# Side-chain replacements in a minibinder against a bacterial MerR-type protein

The target was a bacterial HTH merR-type domain-containing protein, from a family known for binding DNA through a helix-turn-helix fold.

Target sequence: MLTIGKLGIAAGVKVPTIRYYEQIGLLPTPDRSAGNQRLYNAKAQHRLAFIRHARDLGFPLEAIRDLLSLSDTPEQYCAAADVIATEQLSAVKARIARLTALQAELERMITQCAKGTIADCRVIEVLSDHELCGEGHGARTATRCAP

Starting minibinder, 94 residues: SDIYEGLTPRQIEVAQLVYSIFDKLDGFLGKLMIELRKQGYSLGEAEEIAAKVENKIIAYLVKNLPPDAAKVLKEQHENKKFDLDDIPEYLRQN

The site centered on a target helix carrying V15, P16, T17, R19, Y20, Q23 and I24. It extended to T3, G5 and K6 near the N-terminus, Q37 and R38 on a strand, and the helical residues R55 and L61. All structures and binding outcomes described here were computed, and none was measured. Each variant was built from the baseline, the best design at that point, and compared with it.

## F82->L

Binder F82 sat in a loop and rested against target V15. In the prediction, F82->L appeared detrimental to binding, and the baseline was kept.

Leucine still reached V15, but the binder shifted on the target and its D85 lost a hydrogen bond to target Q37. The broad aromatic ring may have positioned the loop in a way that the smaller, branched side chain could not.

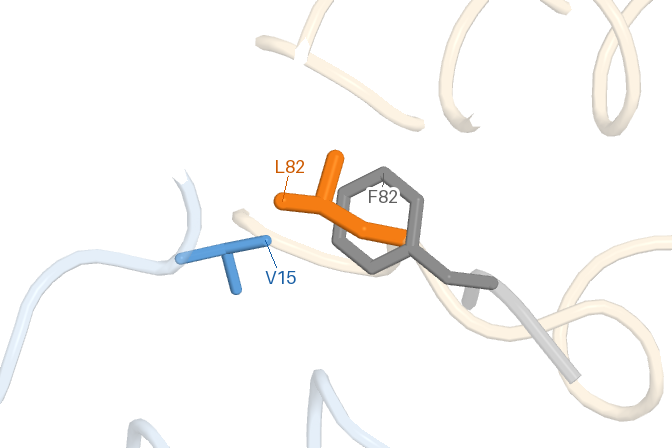
F82->L beside target V15, with the old side chain in gray, the new one in orange and target residues in blue. In every panel, a dashed line is a polar contact in that particular model; some don't hold up in repeat predictions, and the text doesn't count them.

## D23->N

D23, in binder helix 1, formed salt bridges with target R19 and R38, plus a backbone hydrogen bond to R19. Predicted binding after D23->N was weaker, so aspartate stayed.

Asparagine retained only a hydrogen bond to R38, and a new salt bridge from binder D86 to target K6 did not make up the difference. Since the two side chains are nearly the same shape, the loss of negative charge between the arginines was the likely cause.

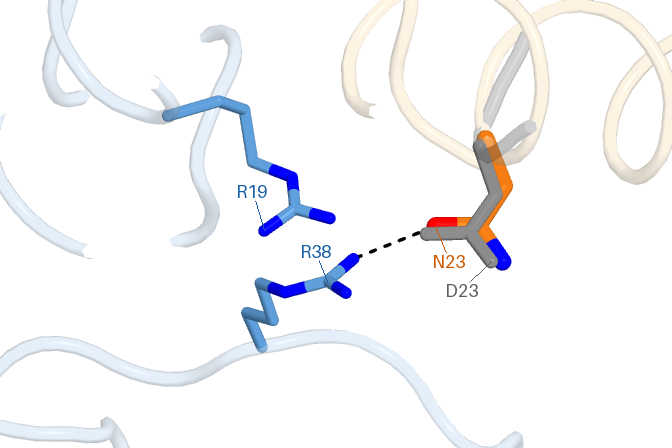
D23->N with target R19 and R38.

## D23->E

This replacement lengthened the same arginine-paired binder side chain by one methylene while preserving its charge. The model indicated that D23->E greatly weakened the interface, and the variant was dropped.

Glutamate kept the backbone hydrogen bond to target R19 and the salt bridge with R38, but traded the R19 salt bridge for one with R32, and the binder moved. Charge alone was evidently insufficient. The position seemed to need a carboxylate at aspartate's shorter reach.

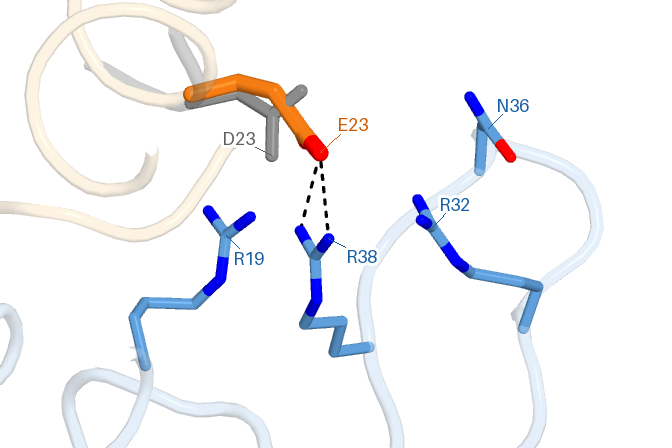
D23->E among target R19, R32, N36 and R38.

## G27->S

Binder G27, in helix 1, made a backbone hydrogen bond to target Q23. The modeled complex suggested that G27->S loosened binding severely relative to the baseline, which was retained.

The variant could not be placed reliably on the target, so its contacts could not be read. Glycine plausibly let the helices approach so closely that even serine's small side chain had no room.

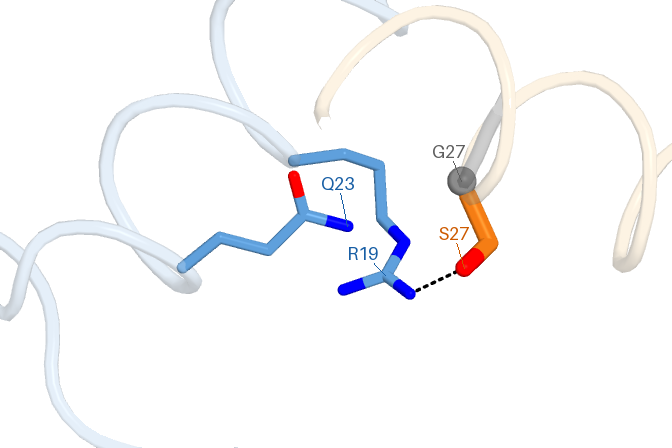
G27->S near target R19 and Q23.

## D26->S

D26, in binder helix 1, lay against target V15. D26->S appeared beneficial to predicted binding, and this variant became the baseline.

Serine gave up the V15 contact and hydrogen-bonded to target R19. Holding a carboxylate against a hydrophobic side chain carries a desolvation cost, so a small neutral residue may have relieved that cost while adding a polar contact.

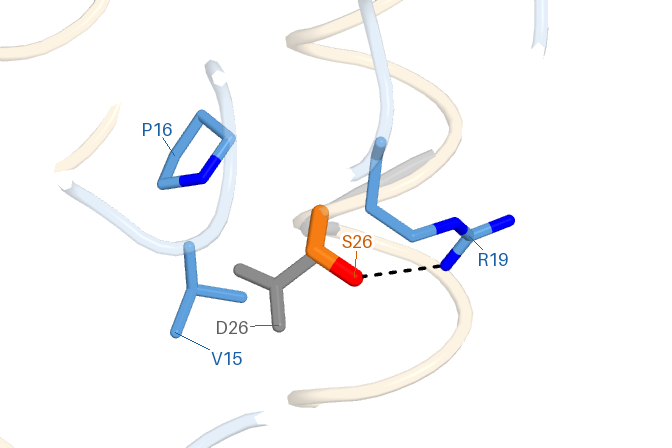
D26->S with target V15, P16 and R19.

## A51->D

Binder A51, in helix 2, only grazed target K14. Computed binding after A51->D was stronger, and the replacement was carried forward together with S26.

Aspartate formed a salt bridge with K14, and elsewhere binder R37 gained a hydrogen bond to target Y20. The likely benefit was an opposite charge for a lysine to which alanine had offered little.

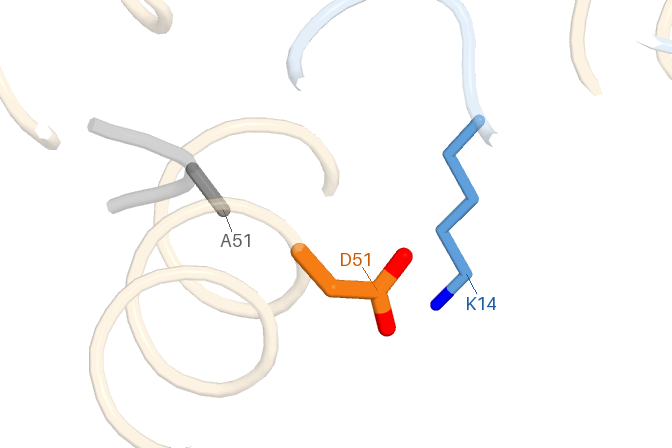
A51->D beside target K14.

## G30->A

G30, in binder helix 1, was in marginal contact with target P16, Y20 and Q23. According to the model, G30->A left the interface about as strong as before, and the baseline did not change.

Alanine packed against target R19 and Y20, while binder K31 lost its backbone hydrogen bond to target Q23. There seemed to be room for a methyl group, with the added packing roughly offsetting the lost bond.

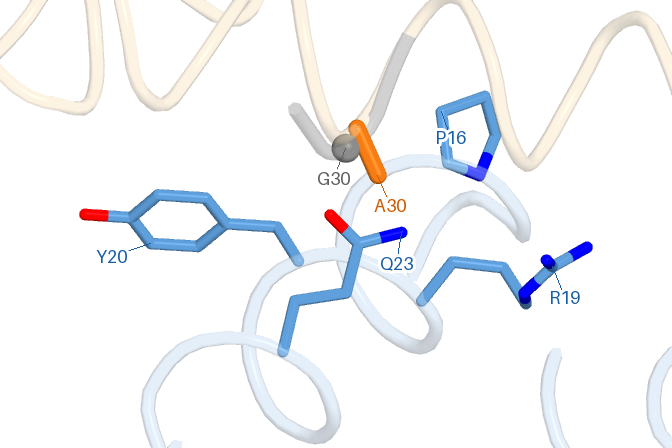
G30->A among target P16, R19, Y20 and Q23.

## L29->M

Binder L29, in helix 1, packed against the ring of target P16. The modeled complex pointed to much looser binding with L29->M than with the baseline, so leucine stayed.

Methionine still touched P16, but the hydrogen bonds from binder R37 to target Y20 and from binder D85 to target Q37 disappeared. Branched leucine may have seated the helix better than flexible methionine, although the contacts did not fully explain so large a drop.

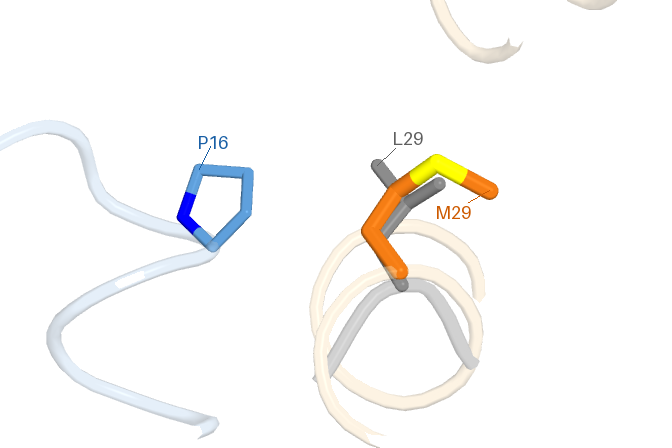
L29->M beside target P16.

## G30->Q

Binder G30, with its light contact to target P16, Y20 and Q23, was here given a long polar side chain. G30->Q appeared highly detrimental to predicted binding and was not kept.

No trustworthy arrangement of the complex emerged. Given that alanine had been tolerated, the simplest inference was a size limit, with glutamine too large for the gap between the helices.

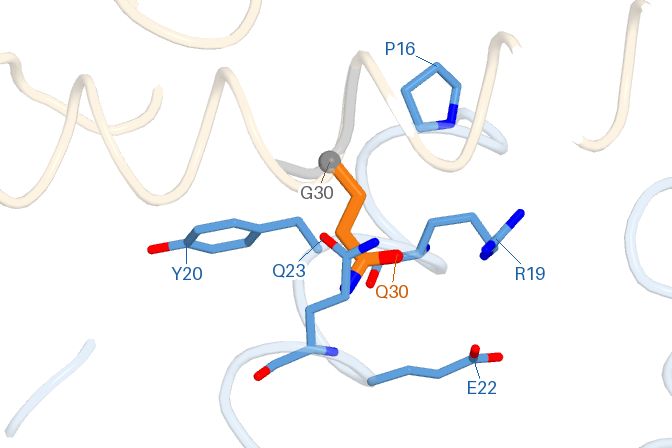
G30->Q laid onto the baseline's pose, with target P16, R19, Y20, E22 and Q23.

## S26->W

In the baseline, S26 of binder helix 1 hydrogen-bonded to target R19. Binding after S26->W was predicted to be weaker, and serine was retained.

Tryptophan lay against target V15 and P16, and binder L84 picked up target G35. However, the R19 bond was gone, as were binder D51's salt bridge with target K14, binder D83's hydrogen bond to the target K6 backbone and binder D85's bond to target Q37. The bulky ring probably bought local packing at the expense of polar contacts across the site.

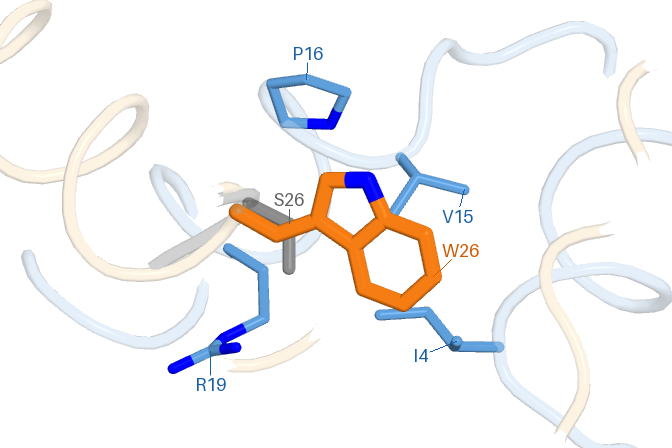
S26->W with target I4, V15, P16 and R19.

## D83->N

Binder loop residue D83 packed against target T3 and G5, hydrogen-bonded to T3 and the backbone of G5 and K6, and formed a salt bridge with K6. The model indicated that D83->N weakened the interface, and the baseline stood.

Asparagine held on to T3 and the G5 backbone but lost the G5 packing and its links to K6. Binder D86 also lost the K6 salt bridge it had in this baseline, while binder L84 gained contact with target G35. A carboxylate suits the exposed backbone NH groups at the start of a helix, and a neutral amide was probably a poorer partner for both them and the lysine.

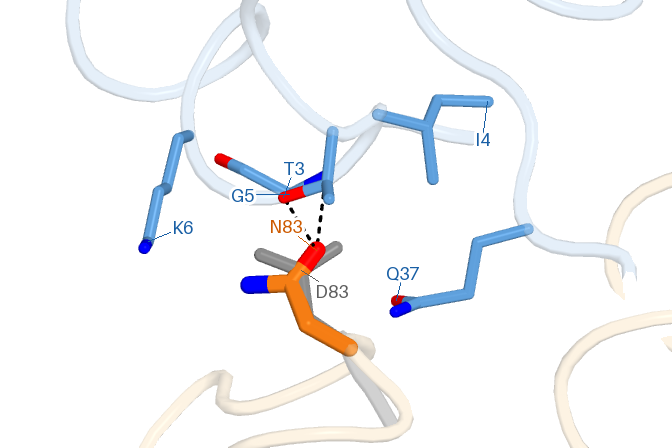
D83->N with target T3, I4, G5, K6 and Q37.

## F82->Y

This replacement added a hydroxyl to binder F82, the loop residue resting on target V15. The modeled complex suggested that F82->Y made no real difference to binding, and phenylalanine stayed in the baseline.

Tyrosine preserved the V15 contact, though binder R37 lost its hydrogen bond to target Y20. Together with the leucine variant, this implied that the aromatic ring mattered and the hydroxyl added little.

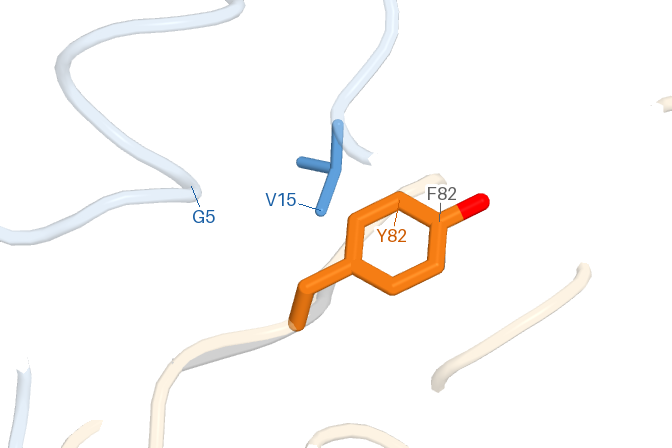
F82->Y near target G5 and V15.

## E47->S

E47, in binder helix 2, packed against and hydrogen-bonded to target T17, and formed a salt bridge with target R55. In the calculation, E47->S appeared strongly detrimental to binding, and it was discarded.

Serine only brushed target K14 and T17 and no longer reached R55. Binder D23 gained a salt bridge with target R32, which did not compensate. Glutamate's length and charge were probably both useful in spanning this gap, though this replacement removed them together.

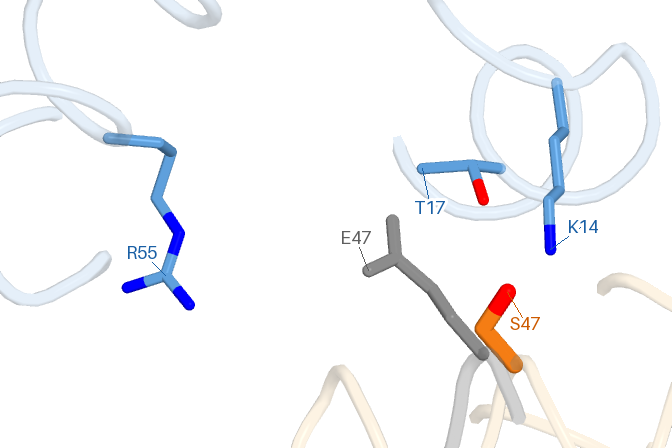
E47->S with target K14, T17 and R55.

## D83->T

Binder D83, the loop aspartate engaging target T3, G5 and K6, was changed to a neutral, beta-branched residue. Modeled binding after D83->T was weaker, so aspartate remained.

Threonine merely packed against G5. Binder D85 also lost its hydrogen bond to target Q37, and binder D86 its salt bridge with target K6. Neither neutral replacement had reproduced the network, which suggested that it depended on the carboxylate.

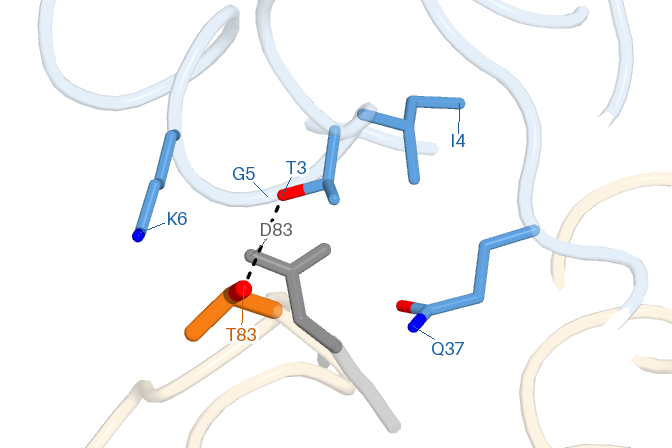
D83->T with target T3, I4, G5, K6 and Q37.

## L84->Y

L84, in binder helix 4, lay against target Q37 and made a backbone hydrogen bond to it. According to the model, L84->Y sharply weakened the interface, and the variant was set aside.

Tyrosine still touched Q37, but the backbone bond was lost, along with the bond from neighboring binder D85 to Q37. The larger ring may have pushed this segment out of hydrogen-bonding position.

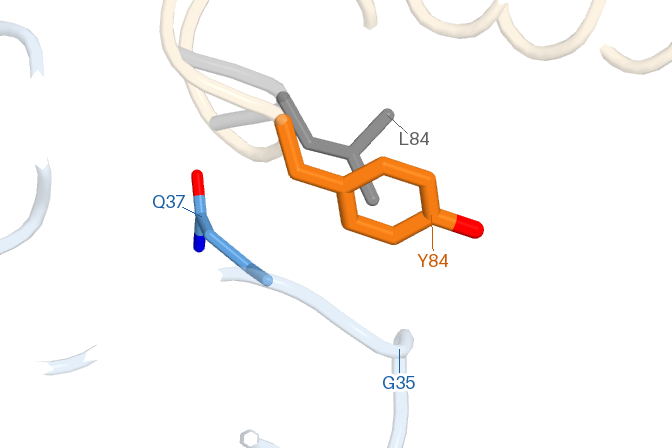
L84->Y beside target G35 and Q37.

## L43->I

Binder L43, in helix 2, sat against target Y20, R55 and L61. The modeled complex suggested essentially unchanged binding for L43->I, and the baseline kept leucine.

Isoleucine maintained contact with Y20 and R55 but not L61, and binder D85 lost its hydrogen bond to target Q37. A similarly sized aliphatic group seemed sufficient here. The result also suggested that losing the D85 bond could not by itself explain the declines in other variants.

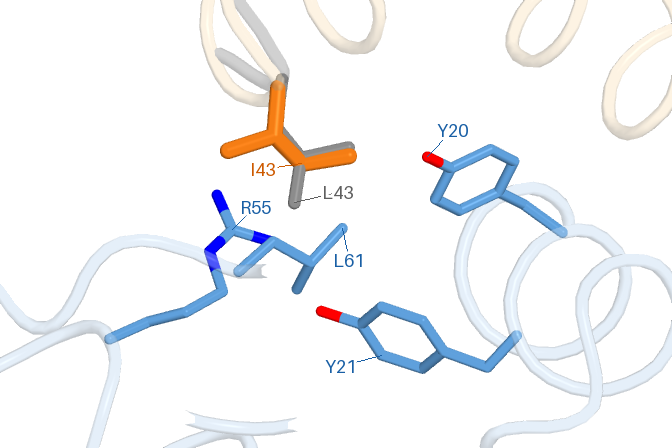
L43->I among target Y20, Y21, R55 and L61.

## I34->F

I34, in binder helix 1, nestled against target Y20, Q23 and I24. I34->F appeared detrimental to computed binding and was not adopted.

Phenylalanine kept Y20 and I24 but lost Q23. Both side chains are hydrophobic, so shape was the likely difference, with a flat ring fitting this patch less well than compact isoleucine.

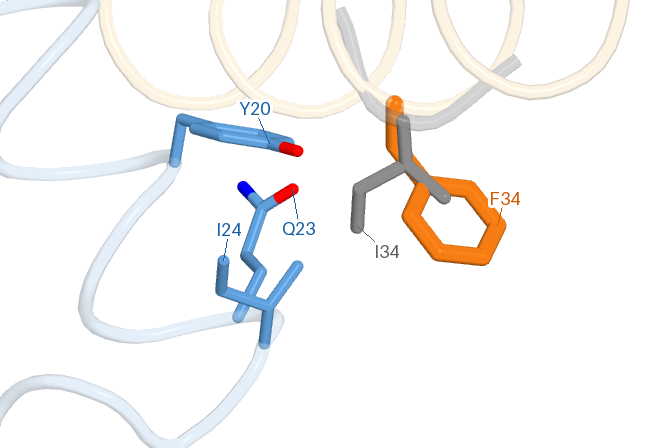
I34->F with target Y20, Q23 and I24.

## D51->Q

D51, in binder helix 2, formed the baseline's salt bridge with target K14. Predicted binding after D51->Q was weaker, and aspartate was retained.

Glutamine still reached K14, now through a hydrogen bond, and binder R37 lost its hydrogen bond to target Y20. Aspartate had outperformed both alanine and glutamine, consistent with a preference for negative charge opposite this lysine.

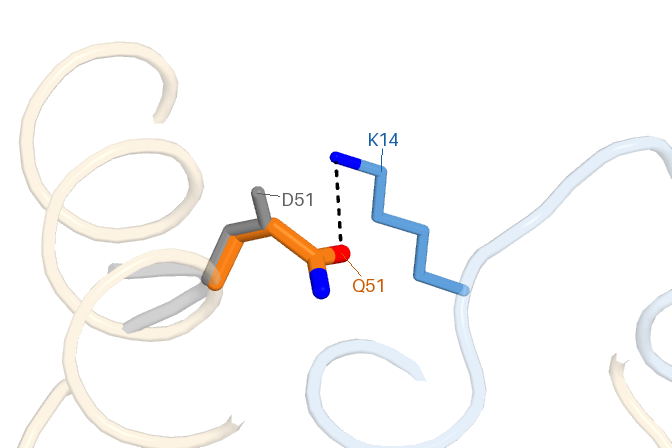
D51->Q beside target K14.

## D26->S + A51->D

The best design overall carried D26->S + A51->D. Its predicted binding was far better than that of the starting design, and its interface was modeled with confidence.

Final sequence: SDIYEGLTPRQIEVAQLVYSIFDKLSGFLGKLMIELRKQGYSLGEAEEIADKVENKIIAYLVKNLPPDAAKVLKEQHENKKFDLDDIPEYLRQN

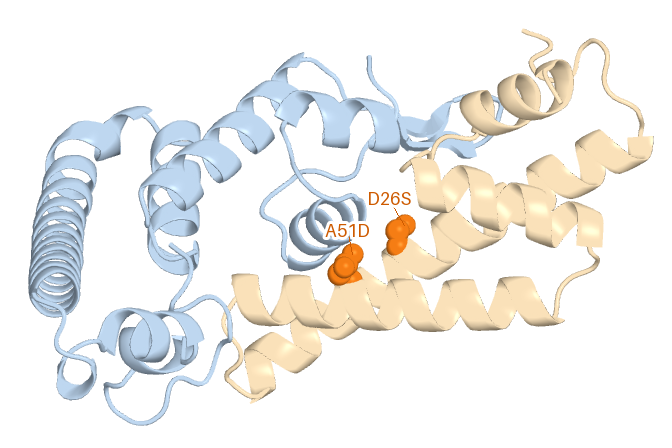
The whole final complex, with the target in pale blue, the binder in pale orange and the side chains from D26->S + A51->D as orange spheres.

## What the target wanted from a binder

The predictions favored acidic binder residues placed precisely against the target's basic ones: D23 at R19 and R38, E47 at R55, D51 at K14, and D83 at K6 and the adjoining backbone. Every neutral alternative tried at these positions fared worse, and at position 23 so did the longer glutamate. Binder position 26, beside target V15, differed in favoring a small neutral serine that could hydrogen-bond to target R19.

For packing, the predictions favored binder L29 on target P16, I34 on target Y20, Q23 and I24, and L84 on target Q37. Phenylalanine or tyrosine served at binder position 82, and leucine or isoleucine at 43. Binder Y19, K31, M33, R37, D85 and D86 also contacted the target but were never replaced, so their preferences remained untested.

Where binder helix 1 ran close to the target, the predictions favored glycine at 27 and glycine or alanine at 30. They argued against larger residues at those positions, against the aromatic replacements tried at 26, 34 and 84, and against methionine at 29 or leucine at 82.